# A minibinder for a Bradyrhizobium DUF736 protein

The target was a DUF736 domain-containing protein from Bradyrhizobium sp.

Target sequence: MGPWTGRDRDSDQTFTRAEDGSFTGTIKTLSLNVKARLLPAEPSQSEKAPNLRVMAGTIEIGAAWQRTSKENTIYHSVKLDDPSFPAPIYANLVAVDDAYALVWSR

Starting binder: SDEEEEEVERLARLLKVARFLAKAVFNDPGDDEDDDEARGYKASIRNYLAYLAKRYGPLIKQNPELKKKFEKFKRVIENN

Backbone model:
């Protein structure tokens, strides 16, 4: 379906990447249906620092780390963690055709 | 119908990326493979397998190509 459907049965896992390295899409759960942006994080000396911040409006709800698979394919490990969540959500952002999918389940 | 064809194509794409992620997450042990985050990502992929089986079970059973892709995804998880 196109971006205007509004069906909730298919998780809106599709994200679009902009030239600045940010991603925009929607994160849907039973209790969460928010437009999200994954924004480049500020440079850090720590190897464990995230590469992207996950924003819902002005609220930071998570972070993402760039990974390289053994086959040299880049993907992102995403962790969503906010006081309103009963537990962290662990997801992966991966290229699919000409867009990106956020893949997770709990 | 046209809705079923769209659903088949969508599921085929989901299964392709799910298998890739299973390989990346399960077959690529990092320095912290026993930490909580590593277990979280593995659990997420296992739960995604169960989700697809529950949500798309009938479609997978009636479509041989989808069944092949699903079994390839499942096998990566089961072999780890």
């Amino acid at each position: 379906m196109g971006p205007w459907t509004g069906r909730d049965r298919d998780s809106d896992q599709t994200f679009t990447r902009a030239e600045d390295g940010s991603f925009t899409g929607t994160i849907k759960t039973l209790s969460l249906n928010v437009k999200a942006r994954l924004l480049p994080a500020e440079p850090s000396q720590s190897e464990k620092a995230p590469n992207l911040r996950v924003m819902a409006g002005t609220i930071e709800i998570g972070a993402a780390w760039q990974r390289t698979s053994k086959e040299n394919t880049i993907y992102h490990s995403v962790k969503l963690d906010d006081p309103s969540f009963p537990a962290p959500i662990y997801a992966n952002l991966v290229a699919v055709d000409d867009a990106y999918a956020l893949v997770w389940s709990r | 119908s046209d809705e079923e064809e769209e659903e088949v194509e969508r599921l085929a794409r989901l299964l392709k990326v799910a298998r890739f992620l299973a390989k990346a997450v399960f077959n690529d042990p990092g320095d912290d493979e026993d930490d909580d985050e590593a277990r979280g990502y593995k659990a997420s992929i296992r739960n995604y397998l169960a989700y697809l089986a529950k949500r798309y079970g009938p479609l997978i059973k009636q479509n041989p190509e989808l069944k092949k892709k699903f079994e390839k995804f499942k096998r990566v998880i089961e072999n780890n």

All structures and outcomes described here were computed rather than measured, and real binding may differ.

## The helices against the target's strands

Round 1 tested F20I, which according to the prediction left the binder about as good at holding the target as the starting design, the first reference. In helix 1, Phe20 had rested against the target's Ser69, Thr73, Tyr75 and Val94, whereas isoleucine met target Val96 instead. Some contacts elsewhere were lost, but binder Arg13 and Lys16 gained salt bridges to target Asp12 and Asp97, which may have compensated. The mutation was not kept.

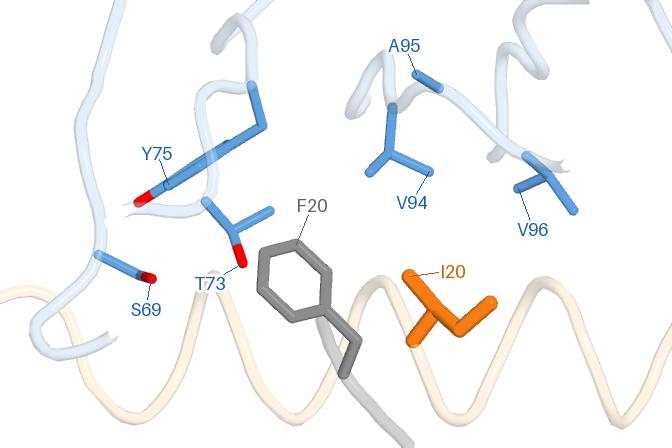
F20I near target Ser69, Thr73, Tyr75, Val94 and Val96, with the old side chain in gray, the new one in orange and target residues in blue. Here and below, any dashes link polar atoms that lie close in one sampled model; some don't hold up in repeat predictions, and the text doesn't count them.

With R13K/V25Q/S44A/R55L in round 2, the binder was predicted to bind less readily. In helix 1, Lys13 formed a salt bridge with target Asp97, and Gln25 a hydrogen bond with target Asn92. In helix 2, Leu55 removed a positive charge near target Arg9, while Ala44 stayed against target Tyr90 but lacked the serine's hydrogen bonds to the backbone of target Tyr90 and Ser105. Losing that hydroxyl was a plausible cost, though it was not tested alone.

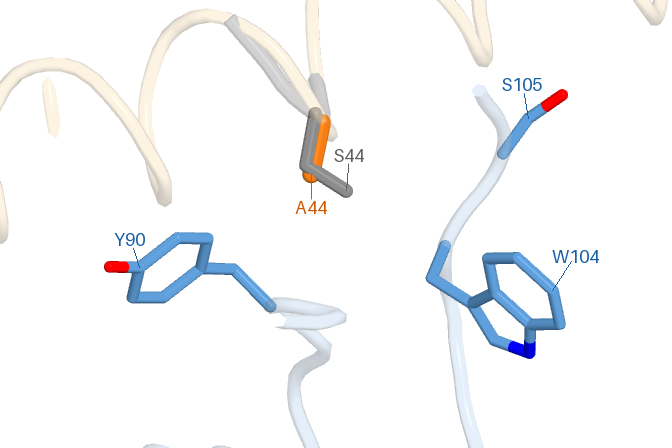
S44A beside target Tyr90, Trp104 and Ser105.

In the model for round 3, Y41M appeared to leave the binder far worse at binding. Tyr41, in helix 2, had lain against the target's Ser77, Val78, Tyr90 and Ala91 and hydrogen-bonded to the Val78 backbone. With methionine, the binder could not be placed reliably. A flexible hydrophobic chain was apparently a poor substitute for a flat ring with a polar tip.

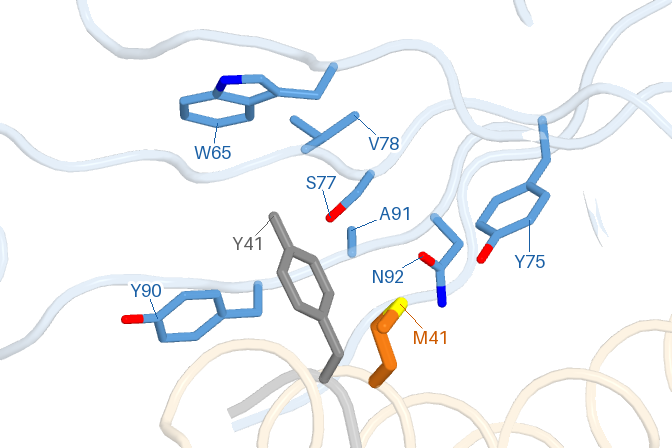
Y41M among target Trp65, Ser77, Val78, Tyr90 and Ala91.

Following R10L/R13A/N27E/D32N in round 4, the binder was expected to bind less tightly than the reference. Leu10 and its helix 1 neighbours Glu9 and Leu14 gained contacts around target Pro3 and Trp4, but Ala13 lost the arginine's contact with target Asp97. Glu27 preserved a backbone hydrogen bond to target Lys70, and Asn32 in the binder's loop had no steady partner. The new contacts may not have repaid the loss of arginines near an acidic patch.

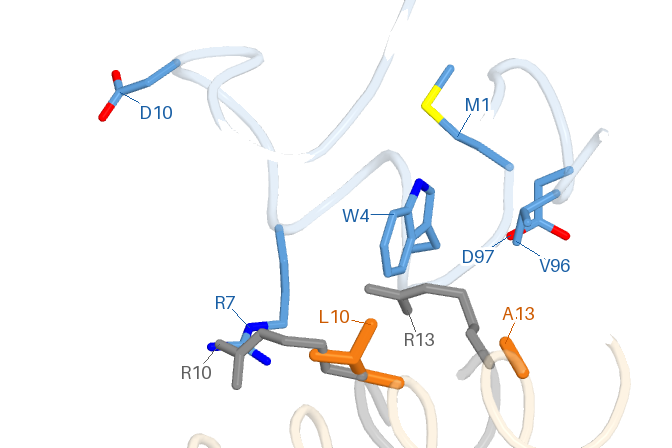
R10L/R13A with target Trp4, Arg7, Asp10, Val96 and Asp97.

In round 5, L14I/D28N/Y51I/R55I made predicted binding far weaker, and no dependable arrangement of the complex emerged. Binder Asp28, in the loop, had leaned on target Lys70, so neutralizing it perhaps removed an attraction. The binder's Leu14 had no steady contact, its Tyr51 only grazed the target, and its Arg55 sat near the like charge of target Arg9. These contacts did not explain so large a loss.

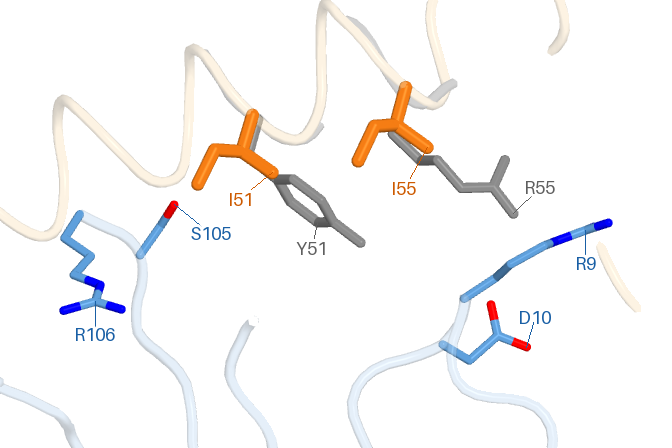
Y51I/R55I laid onto the earlier design's pose, near target Arg9, Asp10, Ser105 and Arg106.

## Around target Tyr75 and Asn92

Round 6 combined L21F/D28H/S44P/I45T and, according to the prediction, made the binder far worse at holding the target. Its placement became uncertain. Binder Leu21 had nestled against target Asn92, Val94 and Val103, where phenylalanine might have been too bulky. Proline removed the hydrogen-bonding hydroxyl of binder Ser44 and could also have distorted helix 2. The other mutations altered the loop beside target Lys70 and a marginal contact with Asn92, so no single cause could be assigned.

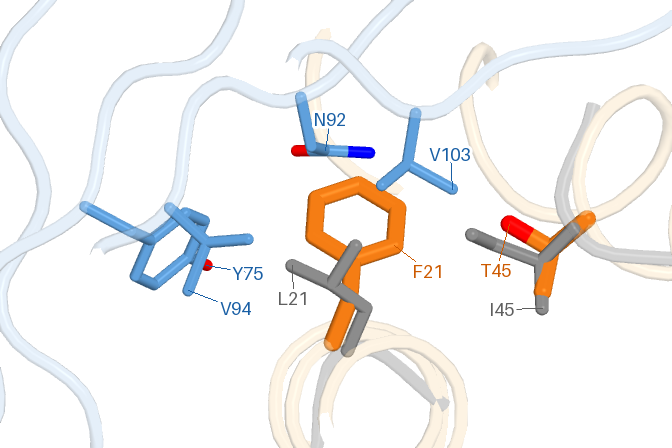
L21F/I45T laid onto the earlier design's pose, with target Tyr75, Asn92, Val94 and Val103.

Carrying V25L in round 7, the binder was predicted to bind more readily, and it became the reference. Val25 in helix 1 had only brushed target Asn92, and leucine brushed both Asn92 and Tyr75. Such light contacts hardly explained the gain. Leucine reaches farther and suits a helix better than the β-branched valine, so it may have filled space at the interface or steadied the helix.

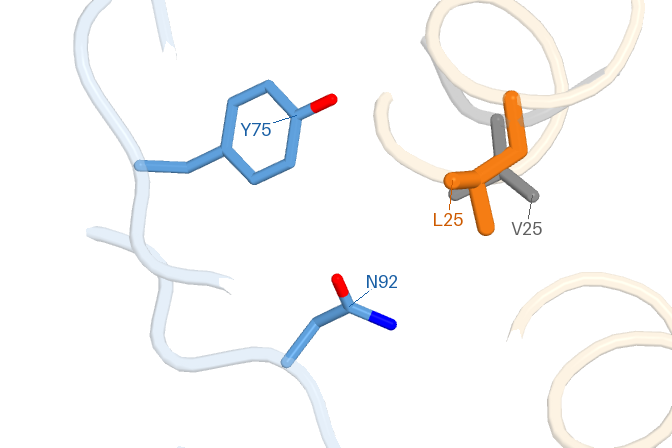
V25L next to target Tyr75 and Asn92.

In round 8, V17A/L21Y/A24R/P29S appeared in the model to leave the binder far worse at binding, with no trustworthy placement. Along helix 1 of the reference, Val17 had met target Val94 and Val96, Leu21 had met target Tyr75, Asn92, Val94 and Val103, and Ala24 had sat against Tyr75. Pro29 in the binder's loop had touched target Lys70. Tyrosine and arginine probably crowded this close, largely hydrophobic fit, although their effects were not isolated.

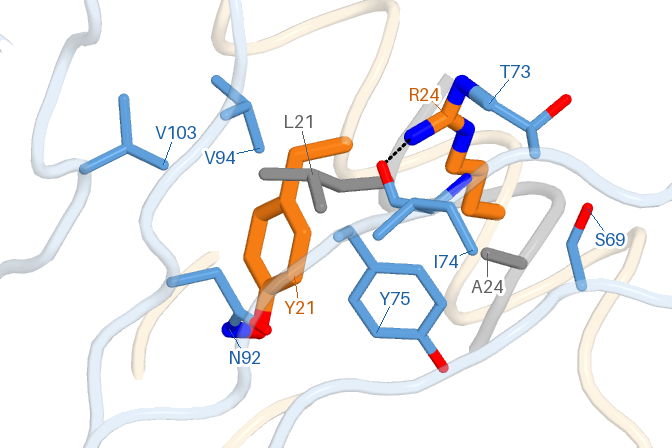
L21Y/A24R with target Thr73, Tyr75, Asn92, Val94 and Val103.

## Helix 2 and the surface around target Tyr90

Following Y41Q in round 9, the binder was expected to bind far less tightly. Glutamine hydrogen-bonded to target Ser77 and Asn92 and to the backbone of Val78 and Ala91, and binder Glu37 settled against target Lys79. Of the tyrosine's broad packing, however, only the contact with target Tyr90 remained. Together with the methionine result, this suggested that the site needed the ring's shape and surface, which extra hydrogen bonds could not replace.

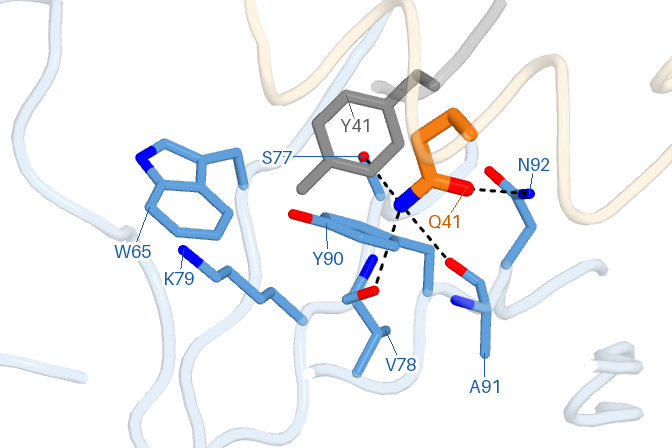
Y41Q among target Ser77, Val78, Lys79, Tyr90, Ala91 and Asn92.

In round 10, K16R/V17A/E37D/R55E made predicted binding stronger, and these mutations joined V25L in the reference. The shorter Asp37 in helix 2 kept the glutamate's salt bridge to target Lys79 and its contact with target Tyr90, adding close packing with the lysine and a hydrogen bond to the tyrosine. Binder Glu55 had no steady partner but removed the like charge near target Arg9. In helix 1, Ala17 retained target Val94 while giving up Val96, and Arg16, like the lysine before it, made no lasting contact. A closer polar fit and less repulsion were both plausible contributors, but neither was tested separately.

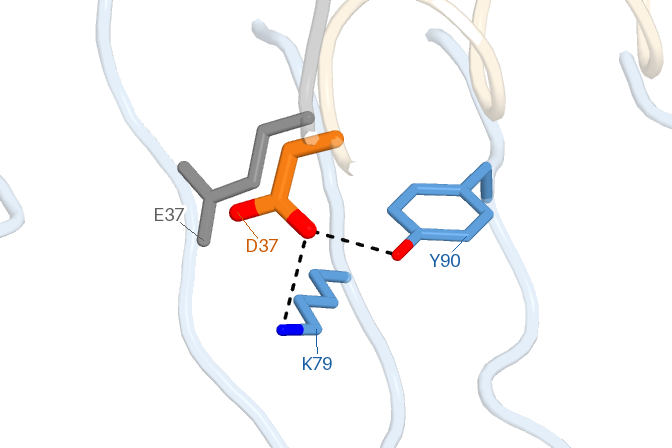
E37D beside target Lys79 and Tyr90.

According to the prediction for round 11, P29A/D36E/Y51K/K54E left the binder about equally good at holding the target, and the reference stood. Ala29 lost the proline's contact with target Lys70. In helix 2, Tyr51 had lain against target Asp10 and Ser11, whereas lysine met Ser11 and Ser105, and binder Tyr48 gained a contact with target Trp104. Binder position 36 still only skimmed target Tyr90, and position 54 remained free. These peripheral exchanges may have balanced out.

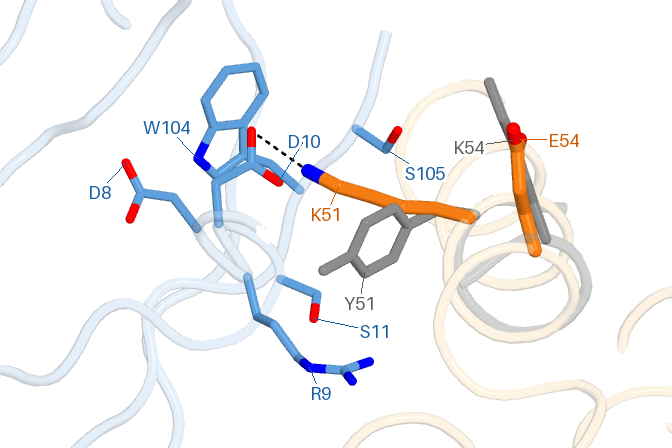
Y51K/K54E near target Asp10, Ser11, Trp104 and Ser105.

With R13H/L21N/L25R/Y41F in round 12, the binder was predicted to bind far less readily, and it adopted a different pose. His13 lost the arginine's salt bridge to target Asp97, while binder Asn21, Arg25 and Phe41 lay along the target's stretch from Pro43 to Glu47. Making both leucines polar while removing the Tyr41 hydroxyl probably spoiled the match to the original site. Whether phenylalanine alone would have been tolerated remained unknown.

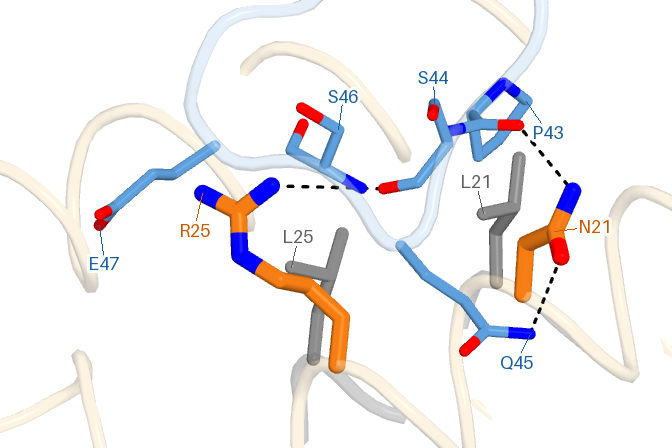
L21N/L25R with the old binder laid onto the new pose, beside target Pro43, Ser44, Gln45 and Glu47.

Round 13 repeated Y41Q on the newer reference, and in the model it again appeared to leave the binder far worse at binding. Glutamine hydrogen-bonded to target Ser77 and Asn92 but reproduced neither the ring's packing nor its bond to the target Val78 backbone. Binder Ala17 also lost target Val94, and binder Asn27 and Asp28 lost their hydrogen bonds with target Lys70. Tyr41 thus seemed to help seat distant parts of the interface too.

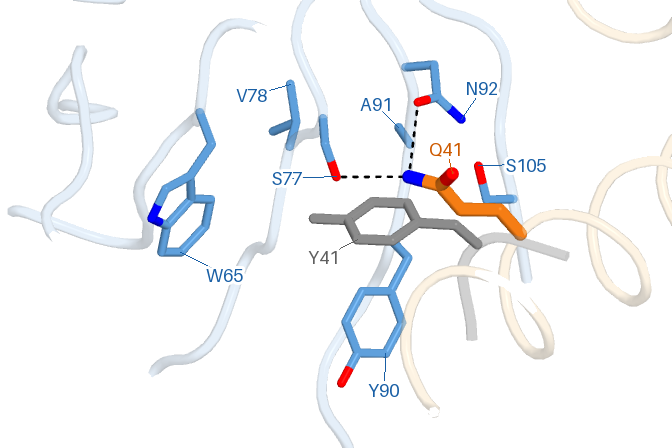
Y41Q with target Ser77, Val78, Tyr90, Ala91 and Asn92.

Following N47Y in round 14, the binder was expected to bind less tightly. Like the asparagine it replaced in helix 2, tyrosine rested against target Ser105 and Arg106. The losses appeared in helix 1, where Ala17 parted from target Val94, and Phe20 from target Ser69 and Thr73. Added bulk at one edge may have tilted the binder away from the other.

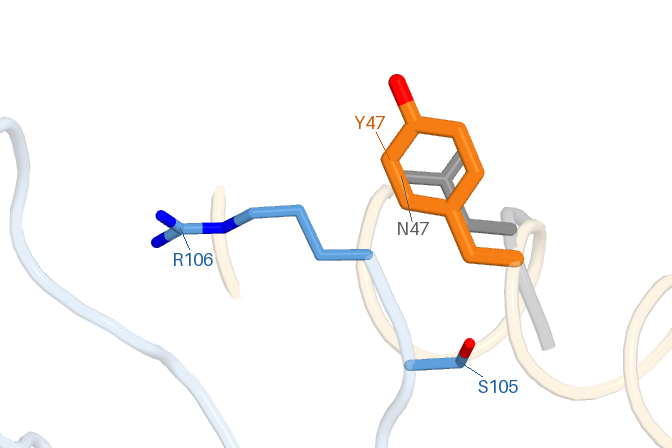
N47Y beside target Ser105 and Arg106.

## Helix 1 and the loop that follows it

In round 15, L14F/F20I/K23E/D37A made computed binding far weaker. Binder Phe14 gained packing against target Asp12, Val96 and Ala101, but Ile20 kept only target Thr73 among the former ring's partners. Glu23 put a negative charge near target Glu71, and Ala37 gave up the salt bridge to target Lys79 and the hydrogen bond to target Tyr90. Binder Asn27 also lost its backbone bond to target Lys70. Because F20I alone had been tolerated in the starting design, the charge changes or the combination seemed likelier causes.

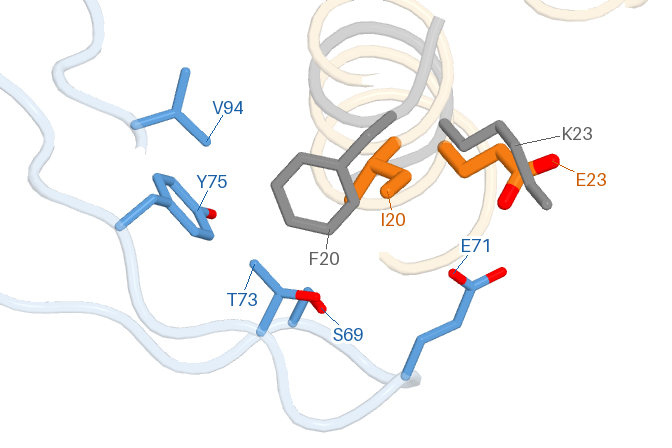
F20I/K23E near target Ser69, Glu71, Thr73, Tyr75 and Val94.

Round 16 tested G30E, which according to the prediction made the binder neither appreciably better nor worse at holding the target. Neither residue at this loop position had a steady partner. Binder Tyr48 gained a contact with target Asp12, while binder Asp28 lost its hydrogen bond to the target Lys70 backbone, perhaps an even trade. The mutation was not carried forward.

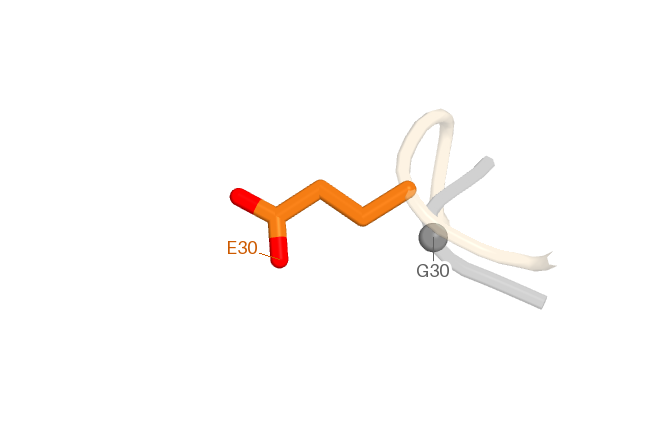
G30E in the binder, with no target residue close enough to be drawn.

With D32T in round 17, the binder was predicted to bind much as before, and the reference was unchanged. Threonine, like aspartate, made no lasting contact from the loop, which probably explained the tolerance. Binder Tyr48 picked up a contact with target Trp104 without evident benefit.

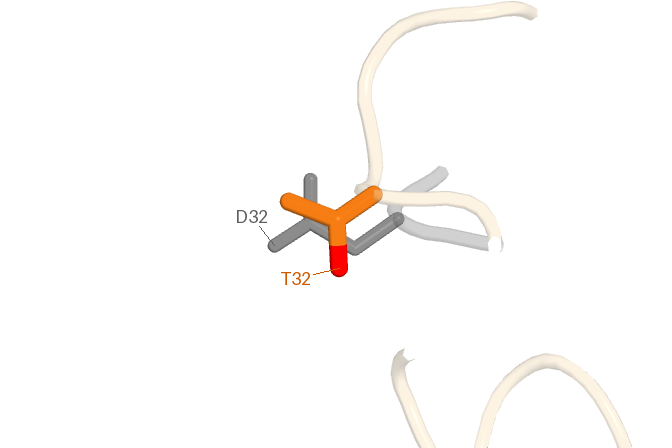
D32T in the binder, with no target residue near enough to show.

## The interface as a whole

The best design overall was the reference from round 10, which carried K16R/V17A/V25L/E37D/R55E. It was predicted to bind better than the starting design, and its interface was modelled with confidence.

Final binder: SDEEEEEVERLARLLRAARFLAKALFNDPGDDEDDDDARGYKASIRNYLAYLAKEYGPLIKQNPELKKKFEKFKRVIENN

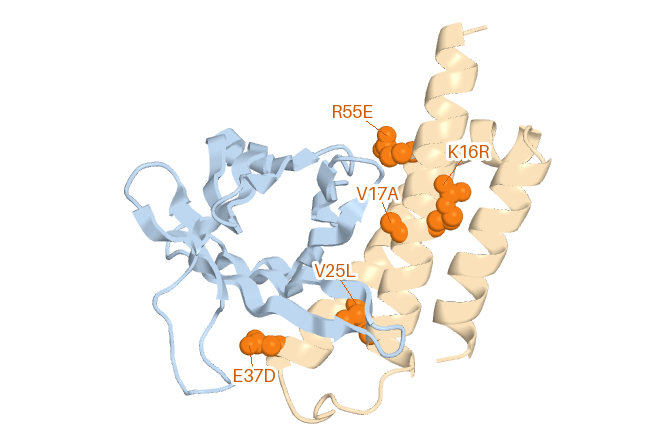
The whole final complex, with the target in pale blue, the binder in pale orange and side chains that differ from the start as orange spheres.

The predictions most clearly favored tyrosine at binder position 41, with its ring against the target's strands and a hydrogen bond to the target Val78 backbone. Around it in helix 2, the favored design had an acid at 37 for target Lys79 and Tyr90, a small hydroxyl side chain at 44 for the target backbone, a compact asparagine at 47, and an aromatic ring at 48 against target Ser11, Val103 and Ser105.

In helix 1, the predictions favored leucine over valine at 25, beside a hydrophobic face of Ala17, Phe20, Leu21 and Ala24 that covered target Tyr75, Val94 and Val103. Binder Arg10 and Arg13 paired with target Asp12 and Asp97, and binder residues 27 to 29 held target Lys70. Most of these preferences were inferred from contacts and combined mutations, so they were less certain than those at 25, 41 and 47.

The predictions argued against methionine or glutamine at 41 and tyrosine at 47. More tentatively, they disfavored bulky or polar replacements at 21 and 24, loss of the hydroxyl at 44 or the acid at 37, and like charges near target Arg9 or Glu71. Binder loop positions 30 and 32, which had no steady partner, tolerated the mutations tried.